# Substitutions in a minibinder against an acetyltransferase

The target is an acetyltransferase, or possibly one domain of it. The site is mostly helical, with tryptophans and aliphatic side chains lying among arginines and lysines.

Target sequence: MMRKKELAFLKECLRVEVIGNKDKKFSWARTIRHAWRQPKRRFLFWWRIASYLYGSNNKQLKKIGKRINRKLFFKYNTDIELGVSIAPGLYIGHYSGIVITRYATIGKNFNIRQNTTIGLKNNNTNKITIGDNVNVGANSCIISENIVIGDNVKIGAFTFVNKTIPSNSIYYTKKENICKEWEV

Starting binder, a 66-residue helical design: DDEEEEFYYYFQRFKEQQKNNPVLQEIFGDPDDFEASRYYDGDGDDEDDYYYFKQFFKEFFAFLEQ

Structure prediction before any mutation:
């Protein structure tokens, strides 16, 4: 049967993430122009289509979705597992080294940067819930079993997260630099 | 001219693929409306339209043939 709700979700993601103009209606022509003018938006174009296809009951379409994501991994070095729930407004600052587990549920306007992992601590059915308007700095790790990151959270660069974070928080790892004379 | 000819070559192949795949029709809609929509939007009057759409078709077909 037709998957009307899933298609509407796909189109809304593409409208926000690829077209990017809040006043513009969705169209495939508009979406394709933006994706091919801007390679960063082209990743999101294909990843959202792959995610839609992966959700199909049709075995052949699932395979096509997997092929797309495998090519995205090799081309961009970005591994966002199919099956993950990410609401509209995903932003990726730089592609390289991003890993997101399918066992995450992520709200609107998620902002993530390079070399950042959202993953499970153990191989089990645990999940990571992330609210709306969360920004994750580069080279950070959200690796835990069952945590909730609230809405409007800013996570600093080089930050390790293994605890629930309440909404409206700034969270970062305190660091200590050591500078010693090198005997040359 | 060469870009336009290549565009229509890939566009005809796109239409062929959609004939027997209802889900692709559901995603992208009627191929003729899809092609016509290039002229609707006012922000898509790029002189490179044939190139962009050709590149999309080429990538799309590559996924179908693997």
């Amino acid at each position: 049967m037709m998957r009307k709700k899933e298609l509407a979700f796909l189109k809304e993601c593409l409208r926000v993430e690829v077209i990017g103009n809040k006043d513009k209606k969705f169209s495939w022509a508009r979406t394709i122009r933006h994706a091919w003018r801007q390679p960063k938006r082209r990743f999101l174009f294909w990843w959202r289509i792959a995610s839609y296809l992966y959700g199909s009951n049709n075995k052949q379409l699932k395979k096509i979705g997997k092929r797309i994501n495998r090519k995205l991994f090799f081309k961009y070095n970005t591994d966002i597992e199919l099956g993950v729930s990410i609401a509209p407004g995903l932003y990726i600052g730089h592609y390289s080294g991003i890993v997101i587990t399918r066992y995450a549920t992520i709200g609107k306007n998620f902002n993530i940067r390079q070399n950042t992992t959202i993953g499970l601590k153990n191989n089990n059915t645990n999940k990571i819930t992330i609210g709306d308007n969360v920004n994750v700095g580069a080279n950070s790790c959200i690796i835990s079993e069952n945590i909730v990151i609230g809405d409007n959270v800013k996570i600093g660069a080089f930050t390790f997260v293994n605890k629930t974070i309440p909404s409206n928080s700034i969270y970062y790892t305190k660091k200590e630099n050591i500078c010693k004379e090198w005997e040359v | 001219d060469d870009e336009e000819e290549e565009f229509y070559y890939y566009f005809q192949r796109f239409k062929e693929q959609q004939k027997n795949n209802p889900v692709l029709q559901e995603i992208f809609g009627d191929p003729d409306d899809f092609e016509a929509s290039r002229y609707y939007d006012g922000d898509g009057d790029d002189e490179d339209d044939y190139y962009y759409f050709k590149q999309f078709f080429k990538e799309f077909f590559a996924f179908l043939e693997q």

All structures here are computed rather than measured, as is every verdict on whether binding rises, falls or stays put. Substitutions are always in the binder, and each mutant is built on and compared with the current lead, initially the starting design.

## Asn21→Ile + Phe63→Tyr

Asn21, in a loop, has no steady contact, while Phe63 in helix 4 packs against the target's Trp46, Ile68 and Lys71. The pair is predicted to improve binding and becomes the current lead. Tyr63 keeps the same partners, and Ile21 grazes the target's Leu61. A hydroxyl may suit the lysine's neighbourhood, but neither substitution is tested alone.

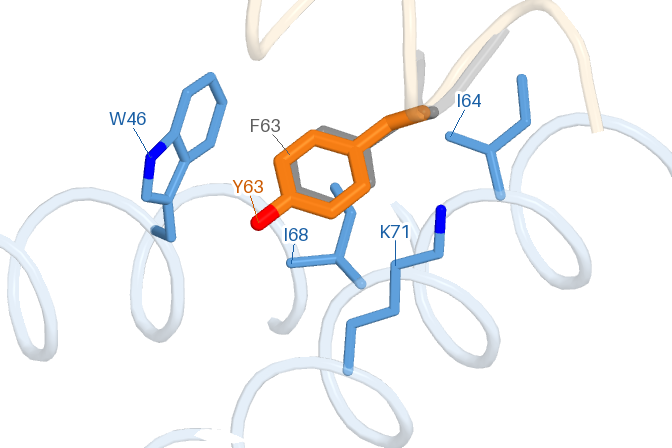
Phe63→Tyr with the target's Trp46, Ile64, Ile68 and Lys71; close-ups show old side chains in gray, new ones in orange and target residues in blue. Only one of the repeated predictions is pictured each time, with dashes for its possible hydrogen bonds; the text goes by what most predictions agree on, which may be fewer bonds.

## Val23→Ala + Ile27→Leu + Arg38→Phe

In helix 2, Val23 touches the target's Leu61, and Ile27 its Trp28 and Tyr52. Arg38 in helix 3 makes a backbone hydrogen bond with the target's Arg33. With these substitutions, computed affinity rises, and the mutant takes over as current lead. Ala23 and Leu27 keep their partners, Phe38 makes only glancing contact, and Ile21 now packs on the target's Gln60. Removing an arginine beside a basic surface may help, though the credit cannot be divided.

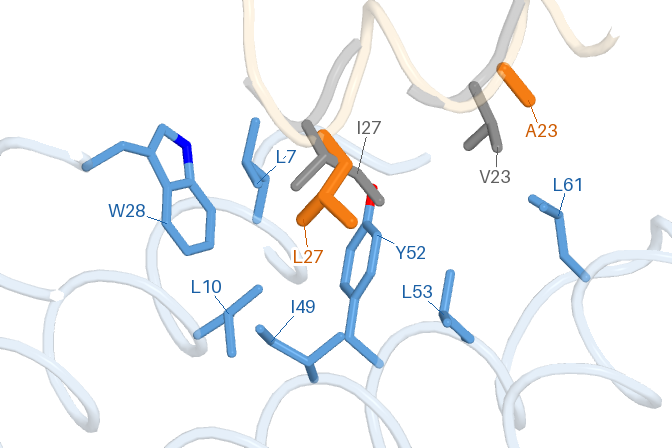
Ile27→Leu and Val23→Ala with the target's Trp28, Tyr52, Leu53 and Leu61.

## Ser37→Arg + Phe53→Ala

Ser37 in helix 3 brushes the target's Ala29, and Phe53 in helix 4 rests on its Ala29 and Ile32. Compared with the current lead, this mutant is predicted to roughly preserve affinity, and it is not kept. Arg37 stays marginal, and Ala53 scarcely reaches the target's Ile32. The ring at 53 seems dispensable, unless the arginine offsets its loss.

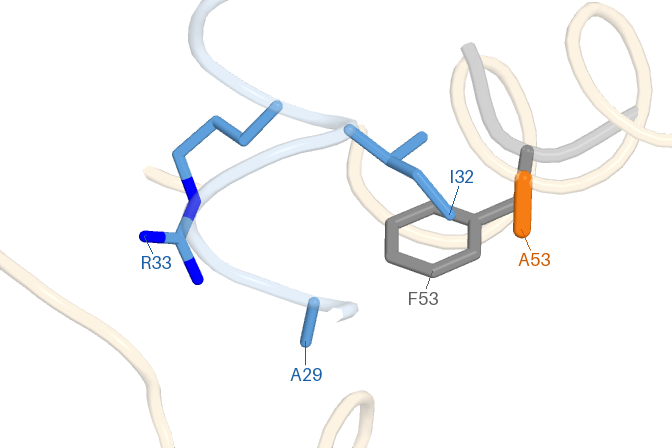
Phe53→Ala with the target's Ala29, Ile32 and Arg33.

## Leu27→Ser + Asp49→Glu

Leu27 packs against the target's Trp28 and Tyr52, while Asp49 in helix 4 lies against its Arg33 in a salt bridge. The pair greatly weakens predicted binding and is dropped. Glu49 keeps the bridge but not the packing, and Ser27 loses the target's Trp28. A small polar residue among aromatic rings is the likelier culprit.

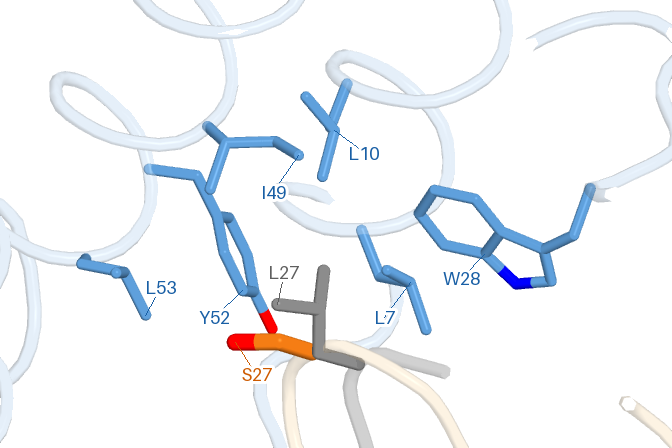
Leu27→Ser with the target's Trp28, Ile49, Tyr52 and Leu53.

## Leu27→Trp + Tyr52→His

Leu27, on the target's Trp28 and Tyr52, now changes alongside the binder's own Tyr52, which lies in helix 4 across the target's Arg33, Trp36 and Arg37. Modelled affinity falls sharply, so the current lead stands. Trp27 reaches the target's Trp28, Trp46, Ile49 and Leu53 but leaves its Tyr52, and His52 gives up the target's Arg33. The indole may be too bulky to seat as leucine does, or the smaller histidine may cover too little.

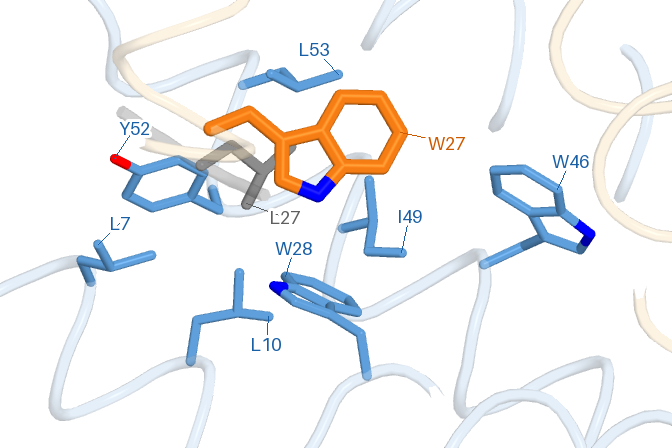
Leu27→Trp with the target's Trp28, Trp46, Ile49, Tyr52 and Leu53.

## Leu27→Ile + Phe56→Gln

Position 27, beside the target's Trp28 and Tyr52, reverts to isoleucine, and Phe56 in helix 4 sits among the target's Ile32, Trp36, Phe45 and Trp46. This mutant is predicted to reduce affinity severely and is discarded. No reliable binding arrangement emerges, so its contacts cannot be read. Since earlier designs accommodate Ile27, suspicion falls on putting a polar amide into a hydrophobic cluster.

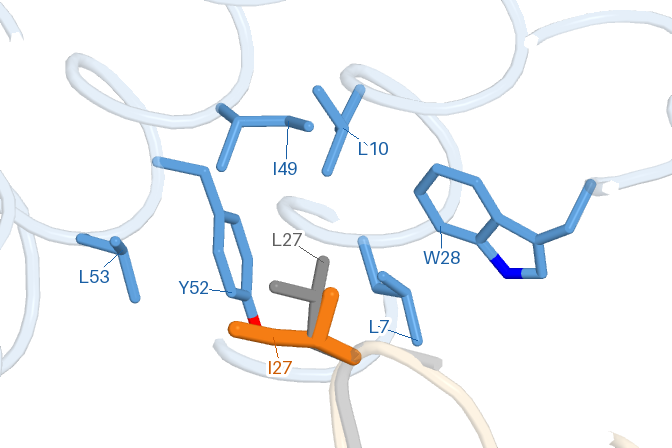
Leu27→Ile with the target's Trp28, Ile49, Tyr52 and Leu53.

## Leu24→Ala + Leu64→Ile

Leu24 in helix 2 contacts the target's Leu61, and Leu64 in helix 4 the target's Ile64. The pair weakens binding in the model and is not retained. The new isoleucine keeps its partner, but Ala24 has no steady contact, and Leu27 no longer packs on the target's Trp28. Shortening residue 24 probably loosens this hydrophobic patch.

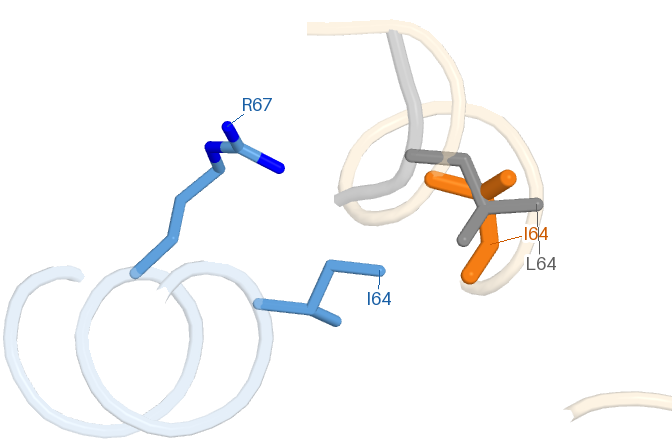
Leu64→Ile with the target's Ile64 and Arg67.

## Phe7→Leu + Phe53→Trp

Phe7 in helix 1 has no steady target contact, and Phe53 lies on the target's Ala29 and Ile32. Expected affinity rises, making this the current lead. Leu7 stays off the interface and Trp53 keeps the same partners. Elsewhere some contacts go, while the binder's Glu26 gains a salt bridge to the target's Arg3, and Ser37 a hydrogen bond to the backbone of its Ala29. Given alanine's apparent tolerance at 53, a subtle repositioning by either substitution is as plausible as extra burial.

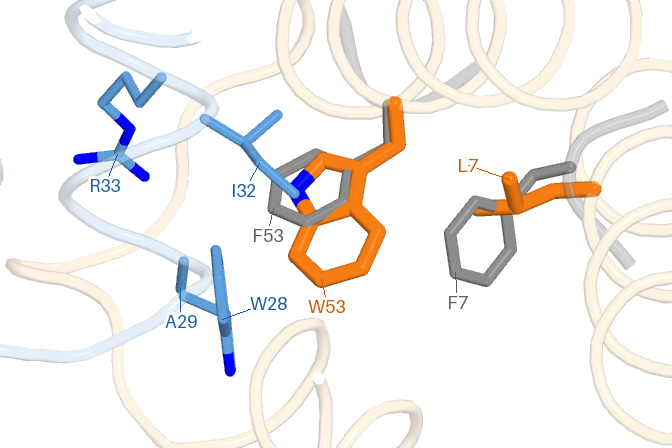
Phe53→Trp and Phe7→Leu, with the target's Trp28, Ala29, Ile32 and Arg33.

## Gly42→Glu + Glu47→Pro

Gly42, in a loop, just reaches the target's Ala29, and Glu47 near the start of helix 4 has no steady partner. The mutant is predicted to reduce affinity and is set aside. Glu42 gains a salt bridge to the target's Arg30 and a hydrogen bond to its Ser27, Pro47 stays clear, and Leu24 and Glu26 lose their links to the target's Leu61 and Arg3. Losing glycine and adding proline both restrict the backbone, which may outweigh the new bridge.

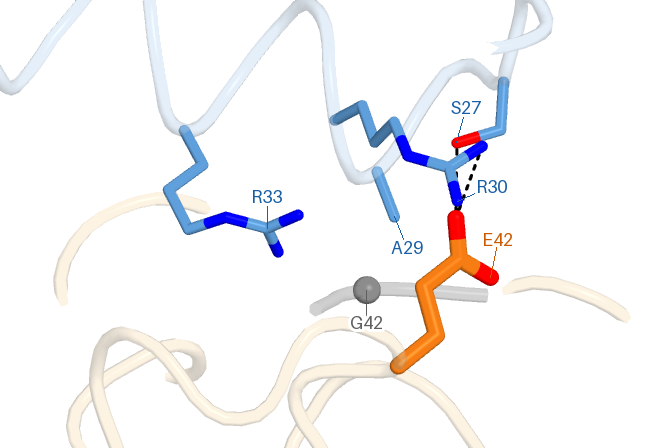
Gly42→Glu with the target's Ser27, Ala29, Arg30 and Arg33.

## Tyr52→Phe + Gln55→Tyr

The binder's Tyr52 spans the target's Arg33, Trp36 and Arg37, and Gln55 leans on the same tryptophan. The pair weakens computed binding, leaving the current lead unchanged. Tyr55 adds contacts with the target's Arg42 and Trp46, but Phe52 trades the target's Arg37 for Ile32, and the binder's Asp46 loses its bridge to that arginine. The hydroxyl may help hold ring 52 toward the basic edge.

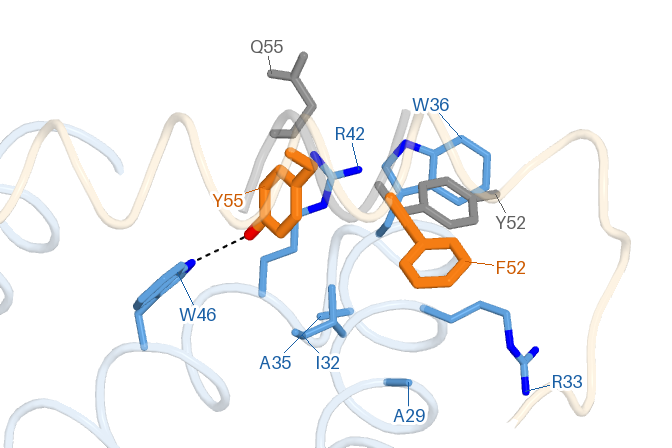
Tyr52→Phe and Gln55→Tyr with the target's Ile32, Arg33, Trp36, Arg42 and Trp46.

## Asp43→Gln + Tyr52→Met + Phe56→Leu

Asp43, in a loop, forms salt bridges with the target's Lys24 and Arg30. The binder's Tyr52 covers the target's Arg33, Trp36 and Arg37, and Phe56 fills the neighbouring hydrophobic cluster. Predicted affinity falls steeply, and nothing is carried forward. Gln43 loses both bridges and Met52 loses the target's Arg33, while Leu56 keeps its neighbours. Lost charge pairing and lost aromatic surface could both contribute.

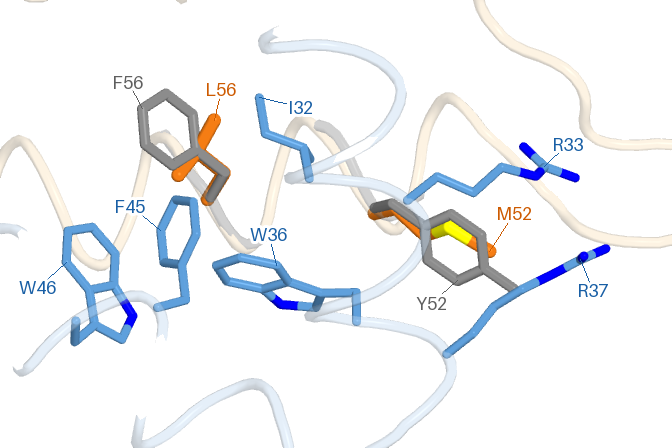
Phe56→Leu and Tyr52→Met with the target's Ile32, Arg33, Trp36, Arg37, Phe45 and Trp46.

## Phe34→Met + Phe56→Leu + Phe60→Met

Phe34 in helix 3 touches the target's Trp28, Phe60 its Trp46, and Phe56 its Ile32, Trp36, Phe45 and Trp46. This mutant is predicted to reduce affinity greatly and is dropped. Met34 loses steady contact and Met60 retains very little. Leu56 again keeps its partners, though perhaps less snugly. Flat rings probably suit these tryptophans better than aliphatic chains do.

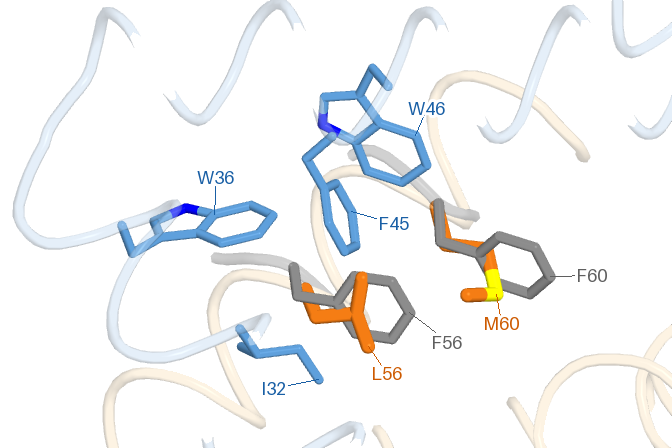
Phe56→Leu and Phe60→Met with the target's Ile32, Trp36, Phe45 and Trp46.

## Ile21→Arg + Glu65→Lys

Ile21 packs on the target's Gln60, and Glu65, in the terminal loop, skims its Arg67. The pair weakens modelled binding and is not kept. Arg21 largely loses its contact, while Lys65 makes a backbone hydrogen bond with the target's Arg67. Both add positive charge near a basic surface, a plausible penalty.

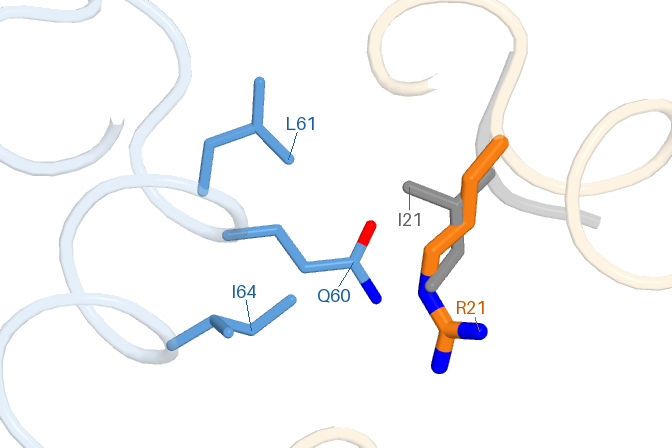
Ile21→Arg with the target's Gln60, Leu61 and Ile64.

## Phe34→Trp + Asp46→Ser + Phe60→Arg

Phe34 and Phe60 contact the target's Trp28 and Trp46 respectively, and the loop residue Asp46 bridges its Arg33 and Arg37. Computed affinity falls a long way, so the current lead remains. The binder docks differently, with Trp34 on the target's Trp28, Ala29 and Ile32, and neither Ser46 nor Arg60 steadily engaged. Lost salt bridges and a charge in place of a ring are likely costs, but the shift obscures individual effects.

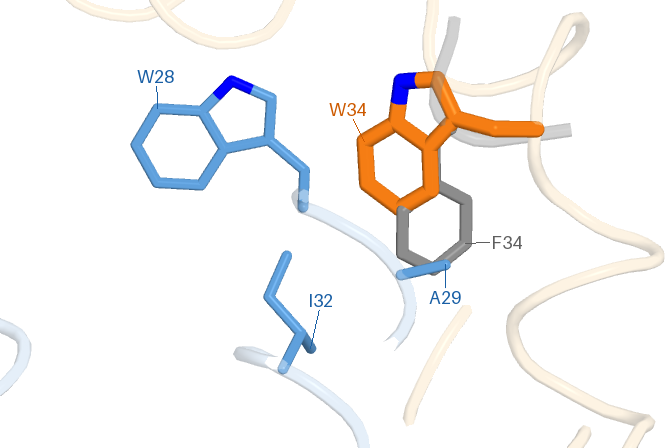
Phe34→Trp with the target's Trp28, Ala29 and Ile32, the old binder laid onto the new pose.

## Leu24→Met + Glu26→Asp + Asp43→Tyr

Leu24 touches the target's Leu61, Glu26 makes polar contacts with its Arg3 and Tyr52, and Asp43 pairs with its Lys24 and Arg30. The mutant is predicted to reduce affinity and is set aside. Met24 keeps its partner, but Asp26 loses the salt bridge and hydrogen bond, and Tyr43 disengages. Aspartate seems too short at 26, and tyrosine cannot replace the charge at 43.

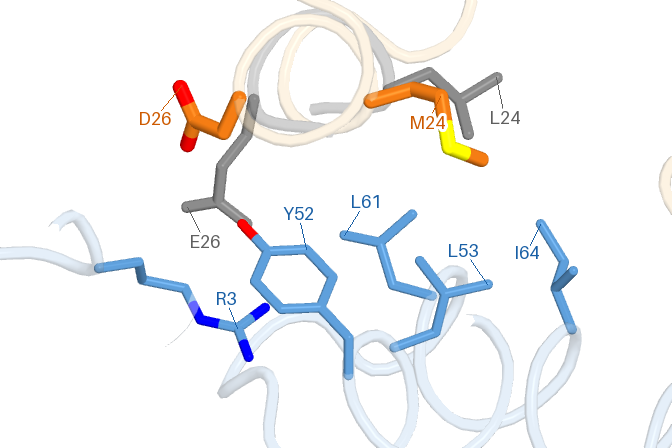
Glu26→Asp and Leu24→Met with the target's Arg3, Tyr52, Leu53, Leu61 and Ile64.

## What the target wants

The best design carries Phe7→Leu + Asn21→Ile + Val23→Ala + Ile27→Leu + Arg38→Phe + Phe53→Trp + Phe63→Tyr. It is predicted to bind far better than the start, with a confidently modelled interface.

Final sequence: DDEEEELYYYFQRFKEQQKNIPALQELFGDPDDFEASFYYDGDGDDEDDYYYWKQFFKEFFAYLEQ

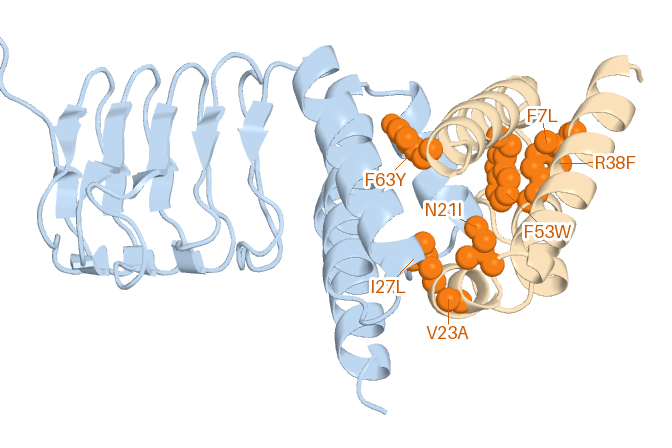
The final complex, with the target in pale blue, the binder in pale orange and side chains that differ from the start as orange spheres.

Because the substitutions come in groups, preferences at single positions are inferences. The predictions favor an aromatic face on the binder's helix 4: Phe56 in the hydrophobic cluster, Tyr52 across the target's Trp36 and nearby arginines, and Phe60 and Tyr63 against its Trp46. Tryptophan suits position 53, though a ring there seems optional. The target's Trp28 is best met by the binder's Phe34 and a medium aliphatic residue at 27, with Leu24 covering the target's Leu61.

Around this core, the predictions favor binder acids that reach the target's basic residues: Glu26 for Arg3, Asp43 for Lys24 and Arg30, Asp46 for Arg33 and Arg37, and Asp49 for Arg33. They argue against stripping the rings at 34, 52, 56 and 60, placing a polar or very large residue at 27, neutralizing the loop acids, adding positive charge at 21 and 65, or constraining the backbone at 42 and 47.